# Substitutions in a minibinder against a DUF4387 domain-containing protein

The target is a DUF4387 domain-containing protein from Pseudomonadota.

Target sequence: MTTVPLSSLATVIRSKNAGPFLLTFDVMFEDAAHFDTVWESGRFTKPAMAELFGVEENAITSIFAVPRGQAIKVTMRRQLPQGKLGESDMYGCQQHAPLLDLAIPLRVA

Starting binder sequence: SYNEPRRPLTEEERREAERLIREAERLTREIRAGLSPEKLERMRKLIHRALDIVRHSTPEANYLYRRVSRLFDANWEFAMAIDAAEAQ

Predicted complex (target, then binder):
Amino acid sequence: MTTVPLSSLATVIRSKNAGPFLLTFDVMFEDAAHFDTVWESGRFTKPAMAELFGVEENAITSIFAVPRGQAIKVTMRRQLPQGKLGESDMYGCQQHAPLLDLAIPLRVA
Amino acid sequence: SYNEPRRPLTEEERREAERLIREAERLTREIRAGLSPEKLERMRKLIHRALDIVRHSTPEANYLYRRVSRLFDANWEFAMAIDAAEAQ
Repeated sequence: MTTVPLSSLATVIRSKNAGPFLLTFDVMFEDAAHFDTVWESGRFTKPAMAELFGVEENAITSIFAVPRGQAIKVTMRRQLPQGKLGESDMYGCQQHAPLLDLAIPLRVA
Repeated sequence: SYNEPRRPLTEEERREAERLIREAERLTREIRAGLSPEKLERMRKLIHRALDIVRHSTPEANYLYRRVSRLFDANWEFAMAIDAAEAQ
């Protein structure tokens, strides 16, 4: 099975605060086929995201896609302990870093 | 890609990114006045072209990045709004 990193298929991977208690991660695609490949890969489930981020499964509060926008949104409960959370966008963000190298299986032609 | 070294935009690149962003911003106003899947698709293409120009620039282009980021927020908003309207 051949895999590629998510960052090679997605054109946007970013994180944003969603109020004081939640983080959202947006994954967006220019190529509709790349969106389909990623969404159908089985890598965007609550257990898989919890493992990726090193959090309890219940910390992943939602995962959904909007195919018309060629986008996937993951919402995660902010981990409460010590460190400060910085605001992040498509540029310079670190909270979405585990997503950059998420292995996405390819269908071999 | 995320791995490429950063460099300043050329004047030509900056003008083209600005043009693409302004056109996309115009489309957001039109879509707010009347939801349109066709205009949303056009807007999304412009945003990705603009992003392709600015993603590898040095931080001096931060205002362009912020405008592109807001346009991706609009893409999300409009996609959900169109889906909701069609489900009615």

All structures and binding effects described here are computed predictions, and none has been measured.

## I82V

Adding I82V to the binder should make binding much weaker. In the parent sequence, meaning the best design so far, Ile82 on helix 3 rests against target Arg68. Valine keeps the branched shape but is one carbon shorter, so it may cover the arginine less well. The mutant yields no reliable model of the complex, leaving the size of the loss unexplained. Ile82 is retained.

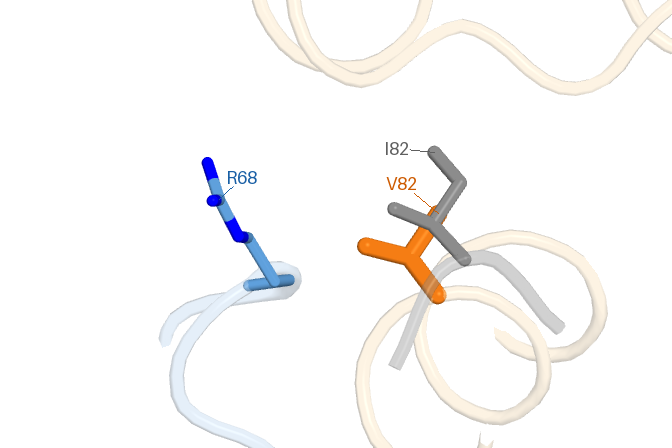
The I82V substitution beside target Arg68, with the old side chain in gray, the new one in orange and the target in blue. These views use one predicted model apiece and draw its polar contacts as dashes; only those that persist from model to model count as bonds in the text.

## R55T, S69D and M80I

The R55T, S69D and M80I substitutions together greatly reduce predicted affinity. In the parent sequence, Arg55 on helix 2 hydrogen-bonds to the backbone of target Thr11. On helix 3, Ser69 hydrogen-bonds to target Arg14, and Met80 lies against target Val66. Threonine lacks the reach of arginine, and all the new residues can make a helix less stable. Without a dependable bound structure, the loss cannot be assigned to any one of them. None is kept.

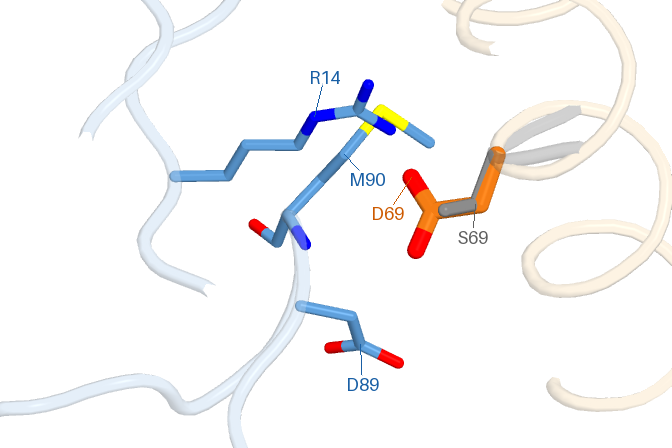
S69D, with the mutant laid onto the earlier design's pose, near target Arg14, Asp89 and Met90.

## F72W

With F72W, the binder is predicted to hold the target far more loosely. Phe72 on helix 3 sits in a nonpolar patch formed by target Val12, Met28 and Met90. Of these, tryptophan keeps only Met28, turning instead to target Arg14, Asp26 and Ala71 and hydrogen-bonding to the aspartate. Binder His48 also gains contact with target Met28. The larger ring probably fits the patch poorly, at a cost the new contacts do not repay. The parent sequence stands.

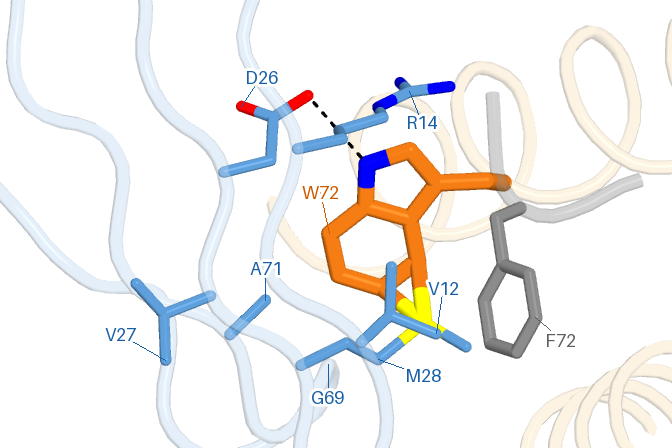
F72W among target Val12, Arg14, Asp26, Met28 and Ala71.

## L40I

Once L40I is introduced, the modelled interaction weakens sharply. Leu40 on helix 2 leans on target Arg68. Isoleucine has the same volume but branches closer to the backbone, which may suit both the helix and this contact less well. The mutant cannot be placed on the target with confidence, so this remains an inference. Leucine stays.

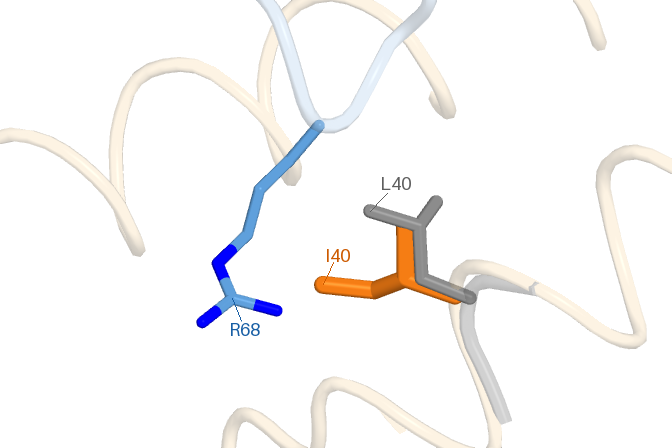
L40I next to target Arg68.

## N75M

N75M, when placed in the parent sequence, shifts predicted binding unfavorably. Asn75 on helix 3 hydrogen-bonds to the backbone of target Gly69, whereas methionine merely rests against that residue. The neighboring target Arg68 also loses its packing with binder Leu40, its backbone hydrogen bond with binder Arg44 and its salt bridge with binder Asp83. This suggests that the asparagine helps align the binder with the short target helix bearing Arg68. The substitution is dropped.

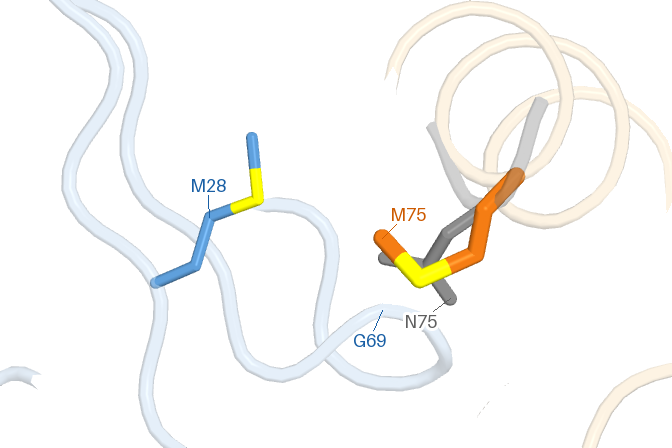
N75M with target Met28 and Gly69.

## R44M

The next mutant carries R44M, and it is expected to be a much looser binder than the parent sequence. Arg44 on helix 2 hydrogen-bonds to the backbone of target Arg68 and lies along target Gln70. Methionine preserves much of the length but has neither the charge nor a hydrogen-bond donor. Losing that polar tip is a plausible cause, although no trustworthy complex is available to check it. Arg44 is retained.

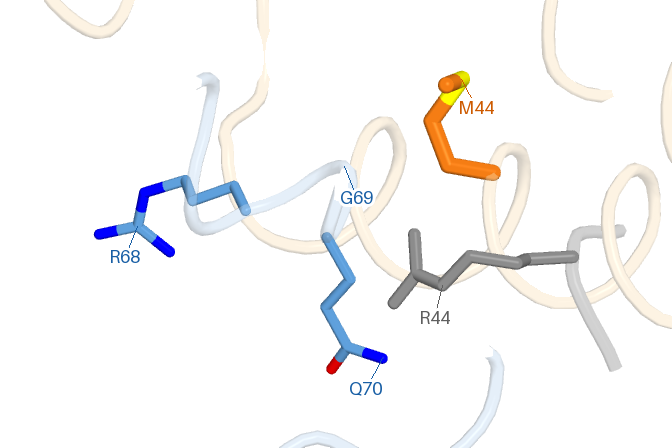
R44M beside target Arg68, Gly69 and Gln70.

## N75D

Adding N75D should weaken binding greatly. Aspartate nearly matches binder Asn75 in shape, but it is charged and its side chain cannot donate a hydrogen bond. If the asparagine donates to the backbone carbonyl of target Gly69, aspartate would replace that bond with repulsion between oxygens. The mutant has no well-defined bound position, but this reading also fits N75M, which likewise removes the donor. Asparagine stays.

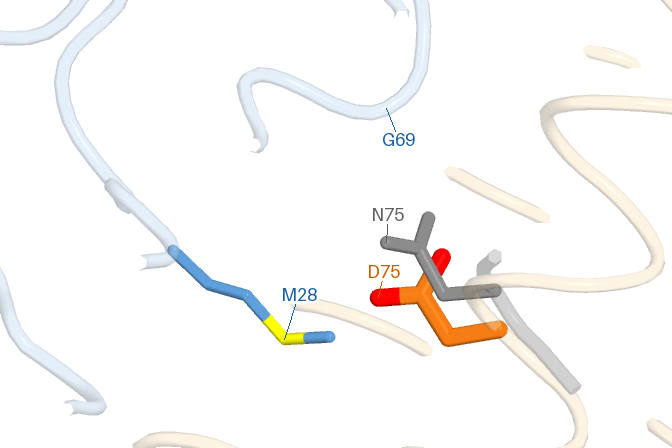
N75D near target Met28 and Gly69.

## Y2F, L40D and R44P

The Y2F, L40D and R44P substitutions severely reduce computed affinity. Binder Tyr2, in the N-terminal loop, touches target Leu100, and phenylalanine removes only its hydroxyl. Aspartate replaces the nonpolar surface that Leu40 offers target Arg68. Proline cannot reproduce the bond from Arg44 to that residue's backbone and may distort helix 2. The earlier mutants at positions 40 and 44 make these the likelier causes, but no credible complex emerges and the effects are not separated. All three are discarded.

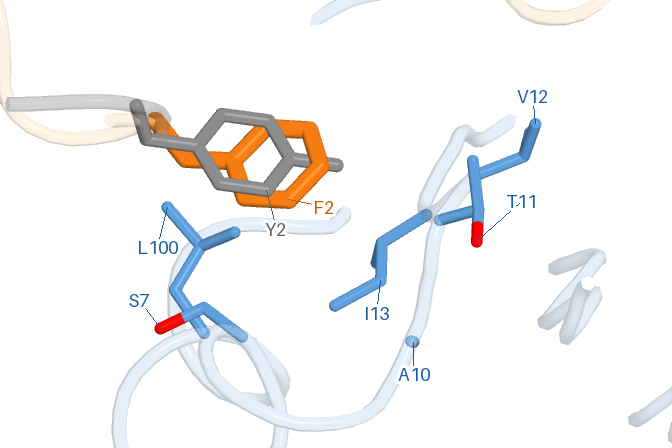
Y2F among target Ser7, Thr11, Ile13 and Leu100.

## M80S

As for M80S, the mutant is predicted to bind more loosely. Met80 on helix 3 covers target Val66, which the short, polar serine scarcely reaches. Binder Ala79 comes into contact with that valine, but apparently cannot replace the lost hydrophobic surface. Methionine is kept.

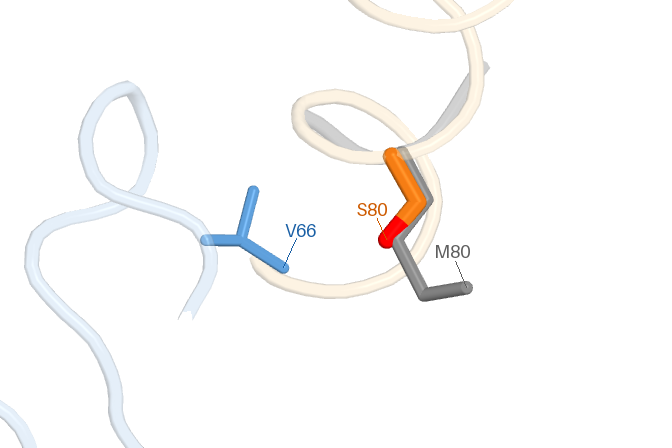
M80S opposite target Val66.

## D52K

Once D52K is introduced, the predicted interaction strengthens. Asp52 on helix 2 has no lasting contact with the target, whereas lysine forms a salt bridge with target Glu30. One helical turn away, binder His48 gains packing and a backbone hydrogen bond with target Phe29. A long, positive side chain complements the acidic target loop and may seat this part of the helix more closely. D52K enters the parent sequence.

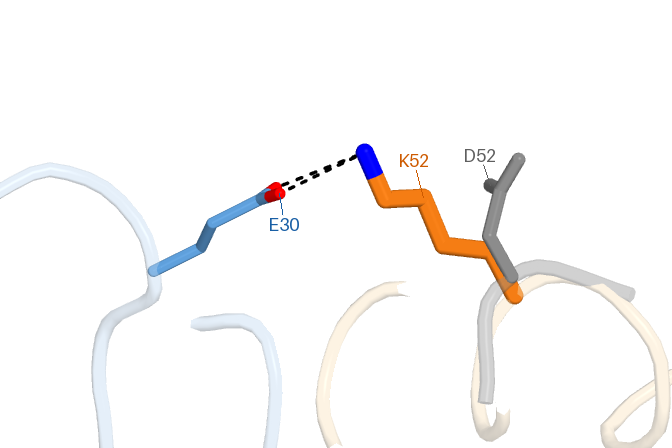
D52K and target Glu30.

## F72I

F72I, when placed in the new parent sequence, shifts computed binding favorably. In this background Phe72 contacts target Val12 and Met28, and isoleucine keeps both while adding target Arg14. On helix 2, binder Arg44 gains packing with target Met28 and Gly69, and binder Leu51 with target Val12. Taken with F72W, this suggests that a compact hydrophobic side chain lets both helices settle onto the target, while a bulky ring holds them off. F72I is carried forward.

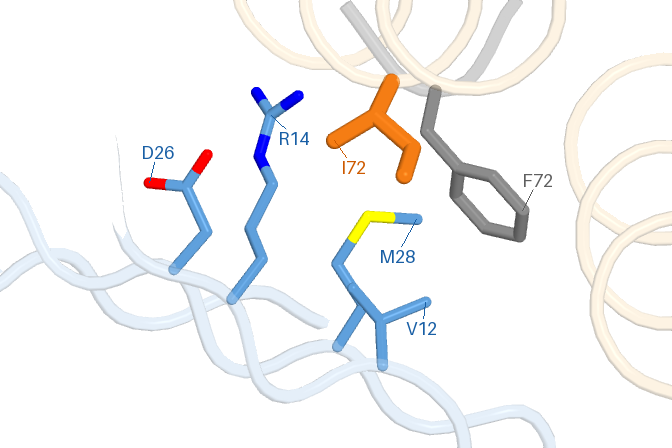
F72I among target Val12, Arg14, Asp26 and Met28.

## R6M, N75I and W76R

Here R6M, N75I and W76R are evaluated together, and the result is predicted to be a looser binder than the parent sequence. Binder Arg6, in the N-terminal loop, lies against target Tyr91, a contact methionine does not sustain. Ile75 still touches target Met28 but gives up the hydrogen bond to the backbone of target Gly69.

Trp76 on helix 3 hydrogen-bonds to target Asp26 and spreads over target Phe64, Val66, Ala71, Ile72 and Lys73. Arginine forms a salt bridge with the aspartate, but loses most of that packing and brings its positive charge close to target Arg14 and Lys73. Binder Arg44 also trades its contacts with target Met28 and Arg68 for a bond to the backbone of target Phe29, and binder Leu51 leaves target Val12. Repulsion and lost contacts may both contribute. None of the substitutions is kept.

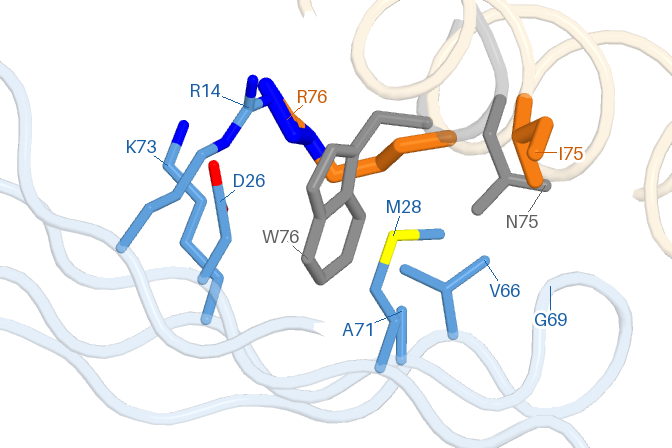
W76R and N75I near target Arg14, Asp26, Met28, Gly69 and Lys73.

## L51V, W76L and D83E

Adding L51V, W76L and D83E should make binding tighter. On helix 2, Val51 meets target Thr11 and Val12, as leucine does. Leu76 gives up the hydrogen bond and broad coverage of tryptophan, resting on target Asp26 and Met28. Farther along helix 3, the salt bridge from Asp83 to target Arg68 is replaced: the longer Glu83 hydrogen-bonds to that arginine's backbone and lies against both it and target Val66.

Binder Pro37 now reaches target Arg68, and binder Met80 reaches target Phe64. Meanwhile binder Arg44 and Asn75 release target Met28, and Arg44 loses its bond to the backbone of target Arg68. A smaller residue at 76 and a longer one at 83 may improve the overall fit, though no substitution can be credited alone. All three join the parent sequence.

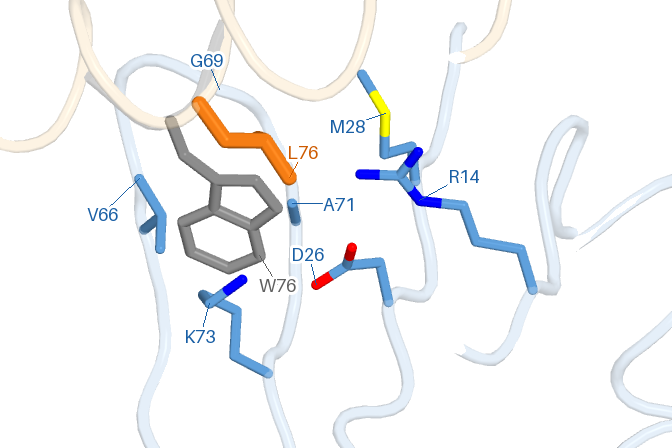
W76L with target Asp26, Met28, Val66, Ala71 and Lys73.

## S69E

The S69E substitution is about neutral with respect to predicted affinity. Binder Ser69 hydrogen-bonds to target Arg14 through both backbone and side chain. Glutamate keeps only the backbone bond and, despite its charge, forms no salt bridge with the arginine. The serine hydroxyl therefore seems dispensable in this background. With no gain, Ser69 stays.

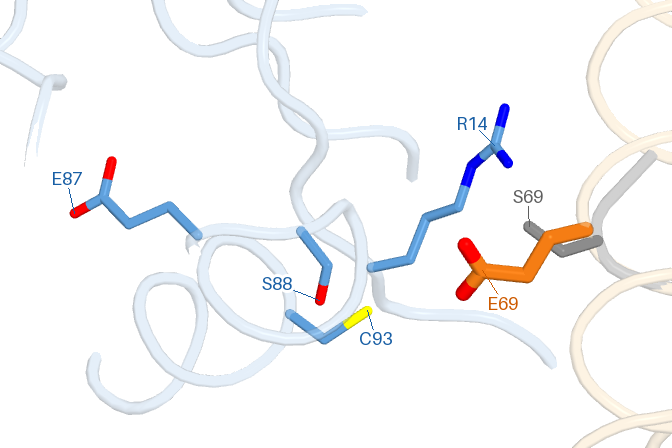
S69E near target Arg14, Glu87, Ser88 and Cys93.

## E86D

With E86D, the binder is expected to hold the target much as the parent sequence does. Glu86, near the end of helix 3, forms a salt bridge with target Arg68, and the shorter aspartate preserves it. Binder Glu83 additionally touches target Pro67, without evident benefit. Either acidic side chain appears to serve here, and the parent sequence is unchanged.

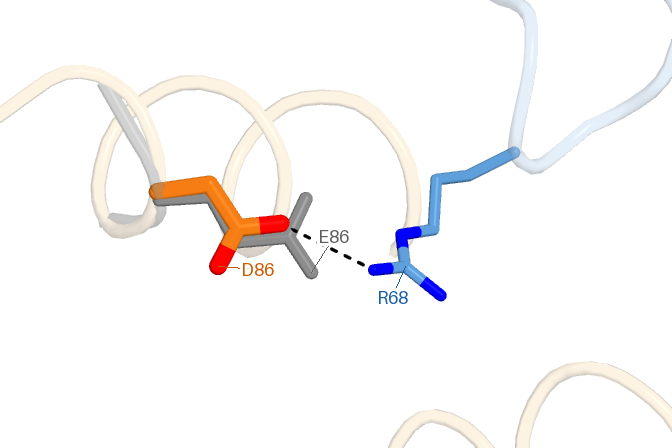
E86D beside target Arg68.

## Y2Q, T58I and A61D

Once Y2Q, T58I and A61D are introduced, the modelled interaction persists at about the same strength. All three lie in binder loops. Like tyrosine in the current parent sequence, Gln2 hydrogen-bonds to the backbone of target Thr11 and Ile13 and touches the latter, but it loses packing with target Thr11 and Leu100. The backbone hydrogen bond from binder Thr58 to target Tyr91 disappears, as does the glancing contact of binder Ala61 with that tyrosine. These contacts may contribute little, or opposing effects may cancel. The substitutions are not adopted.

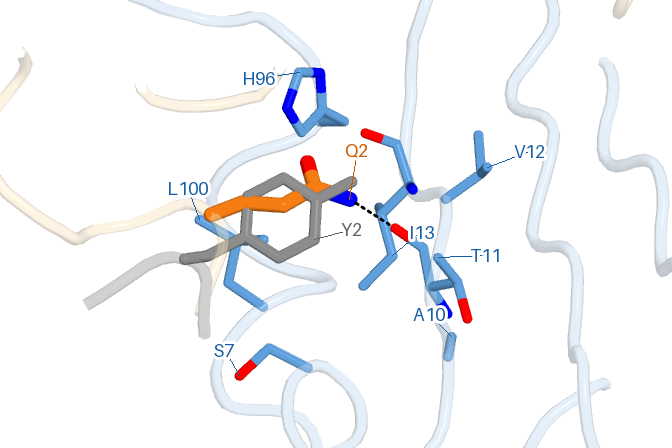
Y2Q among target Thr11, Ile13, His96 and Leu100.

## The final sequence and the preferences of the target

The best design carries L51V, D52K, F72I, W76L and D83E. It is predicted to bind far better than the starting sequence, and its interface is modelled with confidence.

Final binder sequence: SYNEPRRPLTEEERREAERLIREAERLTREIRAGLSPEKLERMRKLIHRAVKIVRHSTPEANYLYRRVSRLIDANLEFAMAIEAAEAQ

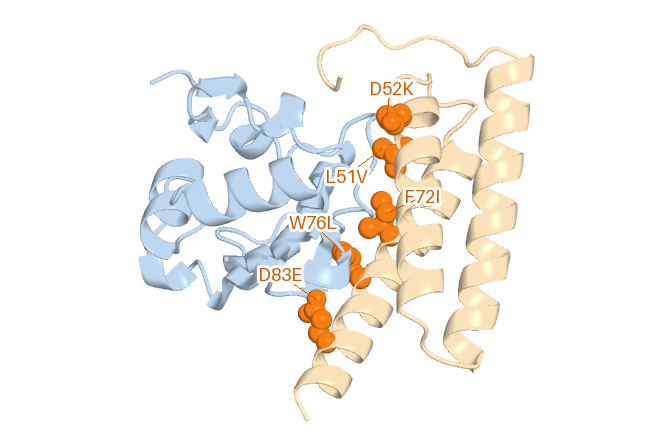
The whole final complex, with the target in pale blue, the binder in pale orange and side chains that differ from the start as orange spheres.

The predictions favor an interface carried by binder helices 2 and 3, with moderately sized aliphatic residues at its center. Binder Val51, Ile72 and Leu76 cover the target strands around Val12 and Met28, while a long hydrophobic side chain at binder position 80 reaches target Phe64 and Val66. Complementary charges surround this center: binder Lys52 pairs with target Glu30, binder Asp73 (never varied) with target Arg14 and Lys16, and either acid at binder position 86 with target Arg68.

The target segment from Arg68 to Gln70 appears especially demanding. Here the predictions favor keeping the nonpolar shapes of binder Leu40 and Ile82, the long, charged Arg44 and the amide of Asn75, alongside a Glu83 that reaches the target backbone. They disfavor tryptophan at 72, a small polar residue at 80 and loss of the hydrogen-bond donor at 75. Positive charge at 76 is also suspect, although it appears only in combination. Binder position 69 and loop positions 2, 58 and 61 seem more tolerant, at least in the final background.